The target was an anti-sigma factor antagonist from an unclassified Candidatus Omnitrophota bacterium.

Target sequence: MEAKLFEQDGVTILQVTGEINISTSPDLRKVFEKNAGKKLVVDLAKVNYIDSSGLATLVEMLKKMKSQGGSLGLAGMSEKVKSLFEITKLDKLFLVYNTQAEAVSRAK

Starting minibinder sequence: NNFFKEEGEEEEESEEERREMLEVIREIIKRLRKRIKELRKSGKSKKELKMLERFLRGFEKMEEELQQ

This is the structural model for those sequences.
Amino acid sequence: MEAKLFEQDGVTILQVTGEINISTSPDLRKVFEKNAGKKLVVDLAKVNYIDSSGLATLVEMLKKMKSQGGSLGLAGMSEKVKSLFEITKLDKLFLVYNTQAEAVSRAK
Amino acid sequence: NNFFKEEGEEEEESEEERREMLEVIREIIKRLRKRIKELRKSGKSKKELKMLERFLRGFEKMEEELQQ
Repeated sequence: MEAKLFEQDGVTILQVTGEINISTSPDLRKVFEKNAGKKLVVDLAKVNYIDSSGLATLVEMLKKMKSQGGSLGLAGMSEKVKSLFEITKLDKLFLVYNTQAEAVSRAK
Repeated sequence: NNFFKEEGEEEEESEEERREMLEVIREIIKRLRKRIKELRKSGKSKKELKMLERFLRGFEKMEEELQQ
């Protein structure tokens, strides 16, 4: 798993590449903790797989971000990943965007 | 000076993280069980049902590991 962090127009963007699973969740958690309280968008365009541990980590971090005055959005999901969120109904917990650009425009 | 050992704070944060994760996992399990019940009634989404059942087992395993 590879992650790139940058800011655009007051929104912090975390671009993740690869899988989000039990072995990568600790690294993601550290990034979320360092950016708690910010407007954070996770760009999932290069993520091809998320397992149960990865899903739980995203929900946990959403709750932590909200409790500290921040937000957590998801952008750019592939059809496979989007289907997973829709089937589980976990998409209803997040701010979901089609693209990173949309997220930046609306998360302001 | 004011250097203090923070091992107690790390243990409390780790225990809080465990409880928060357990709460999250229980919420997800509840949602998945409801969704699986709906799909079984419809009879239409065998591939999706199998995927949801696999994820449910993963969350149930995580729940067991986090419980005391």

All structures and binding effects described here were predicted by computation, and none was measured in the laboratory.

The first variant, Glu17Lys + Arg35Ser + Met51Ile, was predicted to destabilize the complex relative to the starting design, which remained the incumbent. Binder Glu17 had sat near target Glu33, and binder Arg35 against target Lys89, so the mutations removed like-charge pairings. Serine may also have sacrificed arginine's packing, but no reliable binding mode emerged to show this.

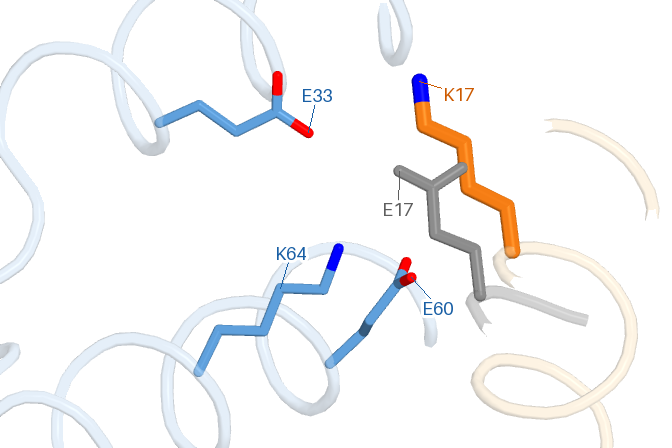
Glu17Lys with target Glu33, Glu60 and Lys64, showing the old side chain in gray, the new one in orange and target residues in blue. Here and below, any dashes link polar atoms that lie close in one sampled model; only those that persist from model to model count as bonds in the text.

Glu17Lys + Phe55Leu left predicted affinity about the same and was not kept. Binder Lys17 only grazed target Glu60. On the binder's second helix, Phe55 had lain against target Asp51, Ser52, Leu55 and Leu84, whereas leucine retained only Leu84. Either that loss mattered little or the lysine offset it.

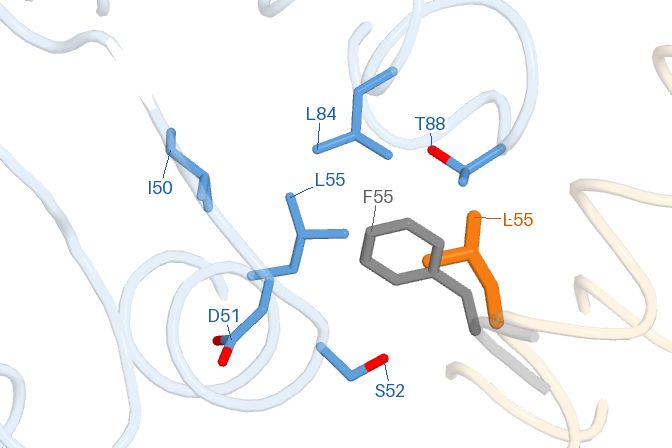
Phe55Leu with target Asp51, Ser52, Leu55 and Leu84.

Glu17Arg + Val24Asn + Ile28Val was expected to be a weaker binder, and it could not be placed with confidence. On the incumbent's first helix, Val24 and Ile28 together covered target Ala56, Val59 and Glu60. A polar amide and a shorter side chain probably suited this largely nonpolar patch less well.

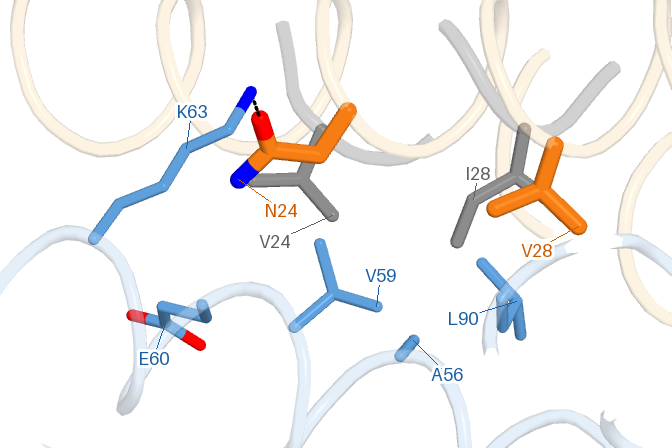
Val24Asn and Ile28Val with target Ala56, Val59 and Glu60.

Val24His + Glu48Lys was predicted to be damaging. Histidine may have been too bulky for valine's place against target Val59 and Glu60, while lysine reversed the charge of a binder residue resting on target Ile87. Without a dependable model of the complex, neither explanation could be checked.

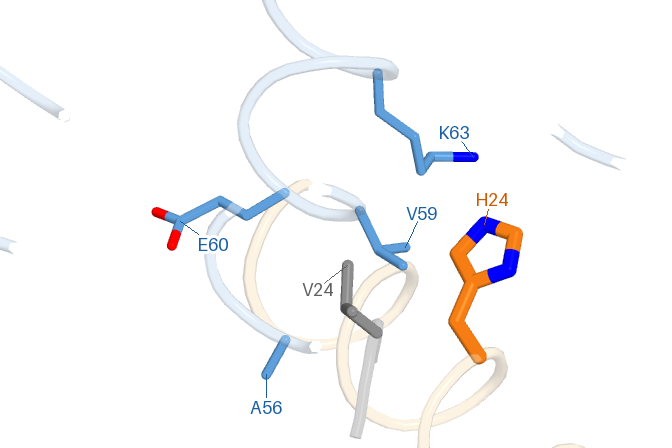
Val24His with target Ala56, Val59, Glu60 and Lys63.

With Glu20Met + Ile25Val + Glu27Asp, predicted affinity rose, and this variant became the incumbent. Binder Glu20 had formed a salt bridge with target Lys64 but lay close to target Glu60. Methionine removed that repulsion and packed along target Glu60, Lys63 and Lys64, whose charged tips sit on hydrocarbon stems. This plausibly outweighed the lost salt bridges, including that from binder Glu27 to target Lys63. Position 25 stayed at the margin.

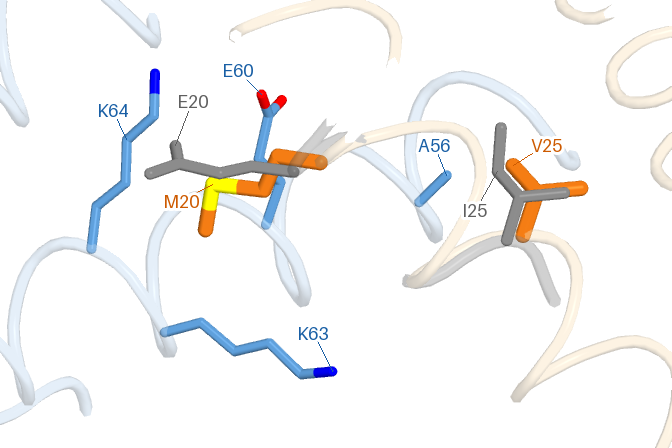
Glu20Met and Ile25Val with target Ala56, Glu60, Lys63 and Lys64.

Arg35Lys + Leu52Val was predicted to destabilize the complex. In the incumbent, Arg35 hydrogen-bonded to the backbone of target Ile87, and Leu52 leaned on target Ile87 and Thr88. Both mutations were conservative but shortened the side chain's reach, which may have loosened this end of the interface. The new contacts were too uncertain to interpret.

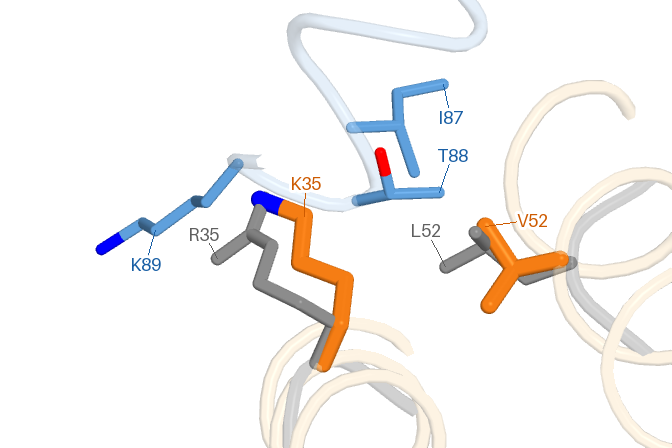
Arg35Lys and Leu52Val, overlaid on the incumbent's pose, with target Ile87, Thr88 and Lys89.

Met21Tyr + Arg31Glu + Met62Ile lowered predicted affinity. Tyrosine preserved methionine's contacts with target Ala56 and Glu60, but neighbouring binder Met20 lost its hold on that glutamate, and binder Glu31 found no lasting partner. Binder Met62 had spanned target Ser52, Ser53 and Ala56, whereas isoleucine reached only Ser53. Thinner packing was a likely cause.

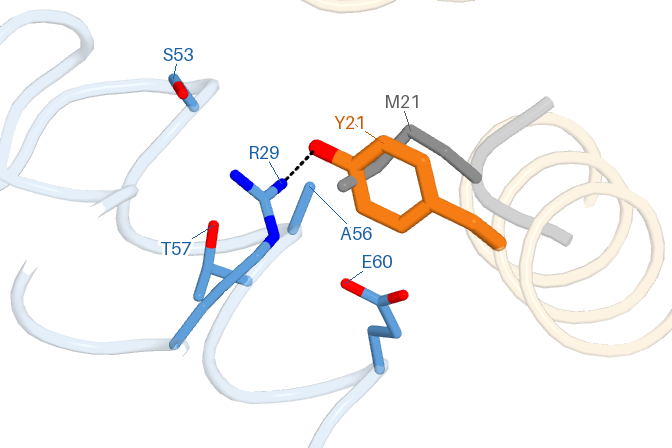
Met21Tyr with target Arg29, Ala56, Thr57 and Glu60.

Met21Ile + Phe59Tyr was expected to be a much weaker binder, with no well-defined placement on the target. Both original side chains touched target Ala56, and binder Phe59 also met target Ser52 and Leu55. Branching near the backbone at 21 or burying a hydroxyl at 59 could have upset that fit.

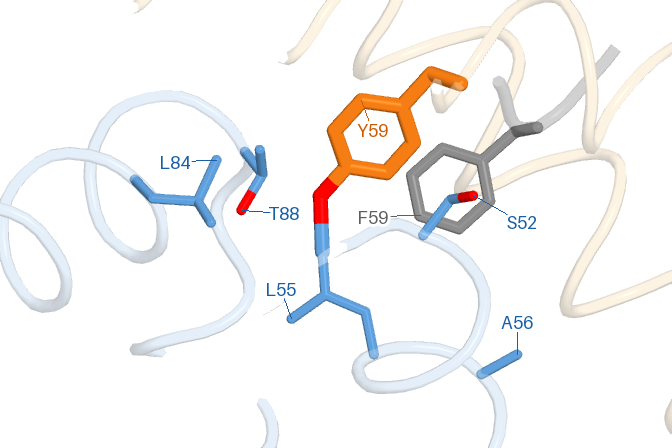
Phe59Tyr with target Ser52, Leu55 and Ala56.

Leu32Val + Arg35Ile + Phe59Ala was predicted to be tolerated, with little net change, and the incumbent stayed. Binder Val32 largely withdrew from target Thr88, and Ala59 traded the ring's packing for a backbone hydrogen bond to target Ser52. Compensation may have come from binder Ile35, which lay against target Thr88 and Lys89 without charge repulsion, and from binder Phe55, which now also reached that threonine.

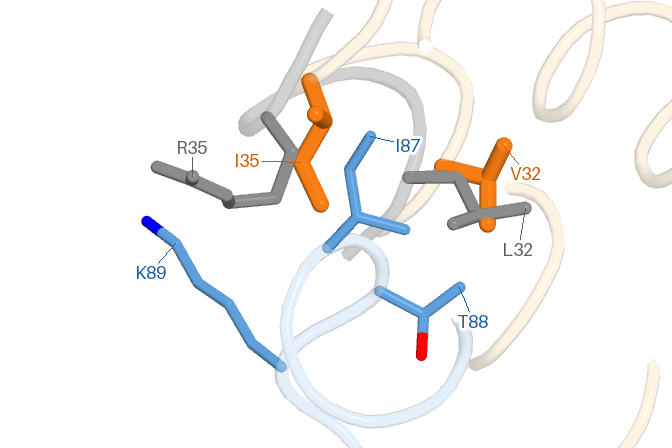
Arg35Ile and Leu32Val with target Ile87, Thr88 and Lys89.

With Val24Ala + Glu48Ser + Leu52Phe, predicted affinity fell sharply. The mutations trimmed side chains that had met target Val59 and Ile87 and introduced a large ring beside target Ile87 and Thr88. Gaps and crowding were both possible, though the binder's position was unresolved.

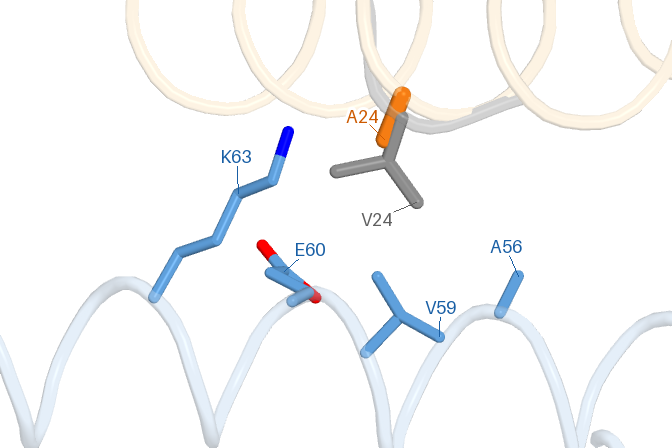
Val24Ala, overlaid on the incumbent's pose, with target Ala56, Val59, Glu60 and Lys63.

Leu52Phe + Phe55Leu was predicted to be damaging. Moving the ring one helical turn left binder Phe52 against only target Ile87, and binder Leu55 against only target Leu84. The binder shifted, pulling its Met20 off target Glu60 and Lys64 and bringing its Arg31 near the like-charged target Lys89. A local swap thus appeared to disturb distant contacts.

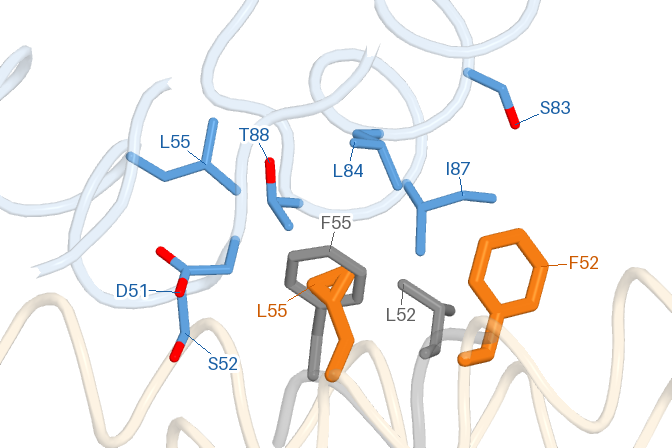
Phe55Leu and Leu52Phe with target Ser52, Leu84, Ile87 and Thr88.

Leu32Tyr + Glu48Leu + Leu52Phe was predicted to destabilize the complex severely, and it yielded no trustworthy arrangement. The incumbent's Leu32 and Leu52 converged on target Thr88 from different helices, so making both aromatic may have overfilled that space.

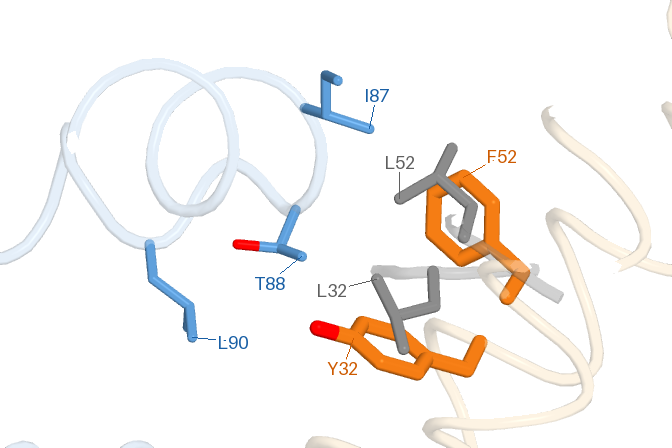
Leu52Phe and Leu32Tyr with target Ile87, Thr88 and Leu90.

Arg35Ser + Phe55Leu was expected to be a weaker binder. Serine lost the hydrogen bond to the backbone of target Ile87 and most of the contact with target Lys89. Leucine kept the backbone hydrogen bond to target Ser52 and the packing against target Leu84, but no longer covered target Ile50 and Asp51. Nothing evident made up for these losses.

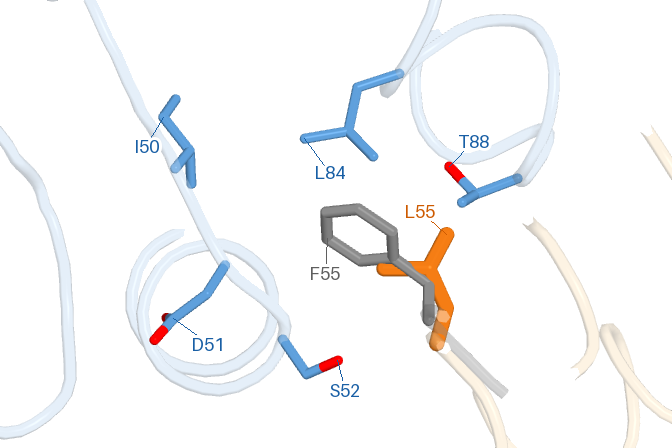
Phe55Leu with target Ile50, Asp51, Ser52 and Leu84.

Met51Ile + Phe55Leu was predicted to stabilize the complex and became the incumbent. Binder Met51 had only brushed target Leu84 and Ile87, whereas isoleucine settled against Ile87. Binder Leu55 now met target Leu55 and retained the backbone hydrogen bond to target Ser52. Each mutation had appeared in less favorable variants, so the benefit of this aliphatic packing seemed to depend on context.

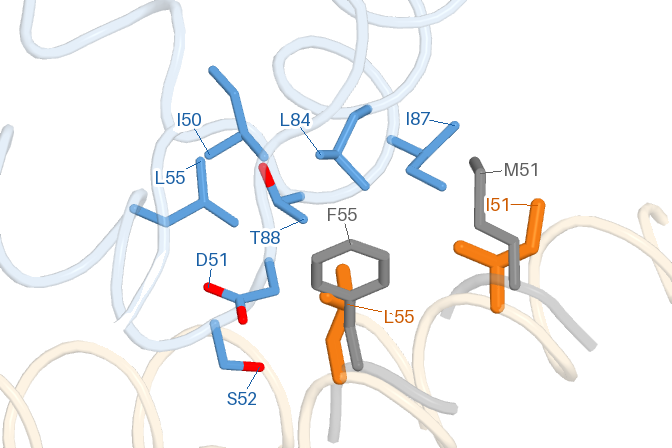
Phe55Leu and Met51Ile with target Ser52, Leu55, Leu84 and Ile87.

Met21Ile + Val24Ser + Ile51Ala was predicted to be highly damaging. No credible complex emerged, but serine and alanine offered less nonpolar surface to target Val59 and Ile87, respectively, which probably weakened the grip of both helices at once.

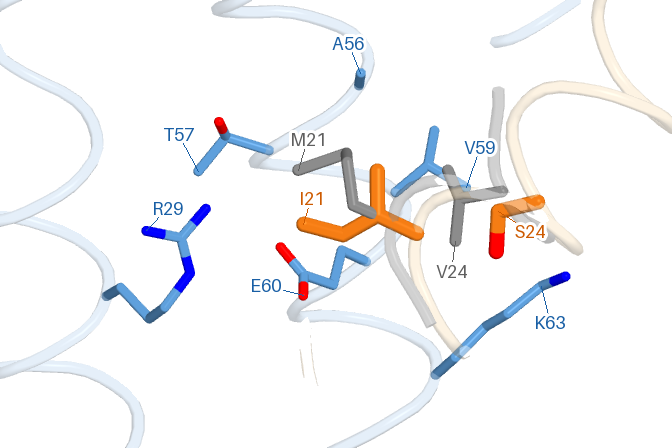
Val24Ser and Met21Ile, overlaid on the incumbent's pose, with target Ala56, Val59 and Glu60.

For Glu17Asn + Met20Arg + Met21Phe, predicted affinity fell steeply. Binder Asn17 removed the like-charge pairing with target Glu33, and Phe21 still touched target Ala56 and Glu60. The likeliest liability was binder Arg20, which gave up methionine's packing and put a positive charge beside target Lys64.

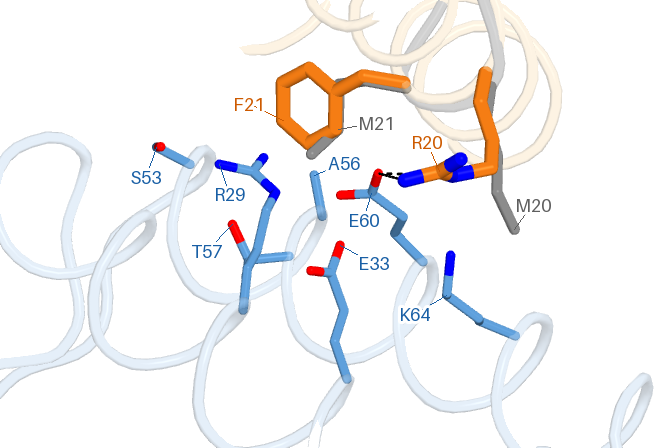
Met21Phe and Met20Arg with target Ala56, Glu60 and Lys64.

Leu55Asn + Phe59Ile + Met62Ser was expected to be a far weaker binder. Binder Asn55 and Ile59 both packed only against target Ser52, abandoning target Leu55, and binder Ser62 scarcely reached target Ser53. The binder moved, and its Ile51 came off target Ile87. The second helix had apparently lost too much of its hydrophobic face.

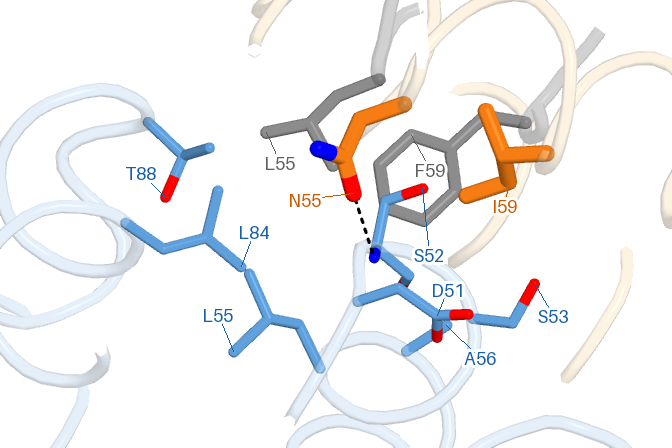
Leu55Asn and Phe59Ile with target Ser52, Leu55 and Ala56.

Val24Thr + Arg35Ser + Arg40Lys was predicted to destabilize the complex greatly. Threonine held on to target Val59 and Glu60 but lost Ala56, while binder position 40 stayed clear of the target. Serine again gave up arginine's hold on target Ile87 and Lys89, a plausible cost, although the contacts did not fully explain so large a drop.

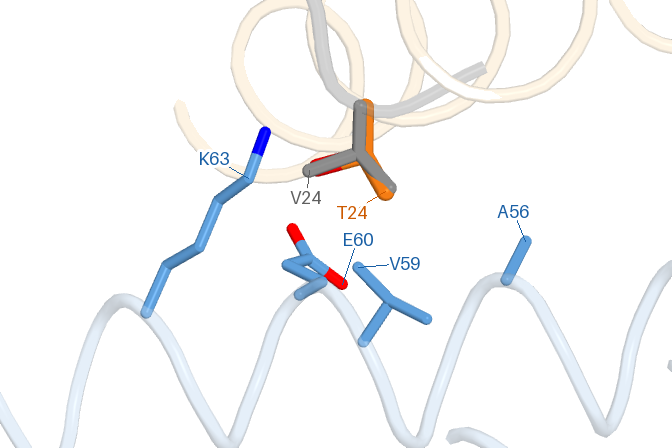
Val24Thr with target Ala56, Val59, Glu60 and Lys63.

Val24Thr + Arg31Leu + Leu32Ala raised predicted affinity and became the incumbent. Threonine, similar in shape to valine, packed against target Val59 and Glu60 and this time hydrogen-bonded to target Lys63. The other mutations gave up packing on target Leu93 and Thr88, so their contacts offered no explanation for the gain. The hydrogen bond may have helped, but the preceding variant showed that threonine was no guarantee.

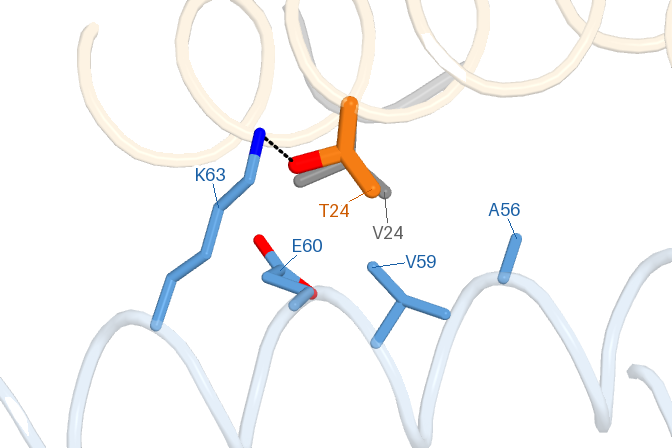
Val24Thr with target Ala56, Val59, Glu60 and Lys63.

That variant was the best overall and was expected to be a much stronger binder than the starting design. It carried Glu20Met + Val24Thr + Ile25Val + Glu27Asp + Arg31Leu + Leu32Ala + Met51Ile + Phe55Leu. Its interface was modelled with confidence, and binder Asp27 now formed a salt bridge with target Lys63.

Final sequence: NNFFKEEGEEEEESEEERRMMLETVRDIIKLARKRIKELRKSGKSKKELKILERLLRGFEKMEEELQQ

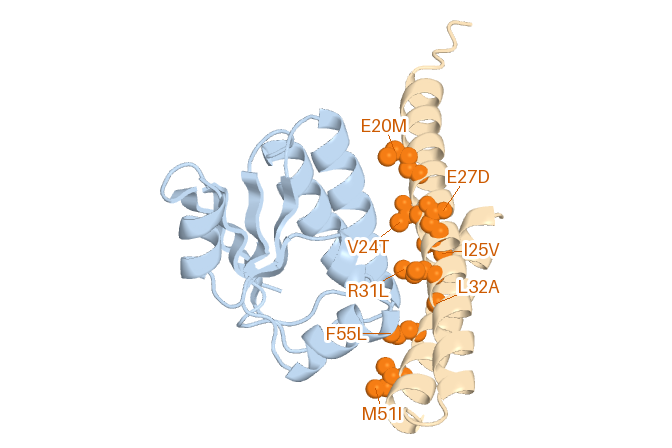
The whole final complex, with the target in pale blue, the binder in pale orange and side chains that differ from the start as orange spheres.

Against this target, the predictions favored a mostly nonpolar face spread over both binder helices. On the first, they favored methionine at 20 over a charged residue beside target Lys64, with Met21 and Ile28 covering target Ala56, Val59 and Glu60. Position 24 suited a compact, branched valine or threonine, and binder Thr24 and Asp27 supplied polar partners for target Lys63. On the second helix, they favored Ile51 and Leu52 against target Ile87, leucine at 55 and phenylalanine at 59 around target Ser52 and Leu55, and methionine at 62 reaching target Ser53 and Ala56.

Because mutations always came in groups, the warnings rested on patterns. The predictions disfavored variants that replaced binder Met21 or Met62, put phenylalanine or valine at 52, or placed alanine, serine, asparagine or histidine at 24. They also disfavored those with serine at 35, where arginine or isoleucine could pack against target Lys89. A smaller side chain at 32, 55 or 59 could be accommodated in some combinations, but stripping hydrophobic surface from 55, 59 and 62 together was predicted to be highly damaging.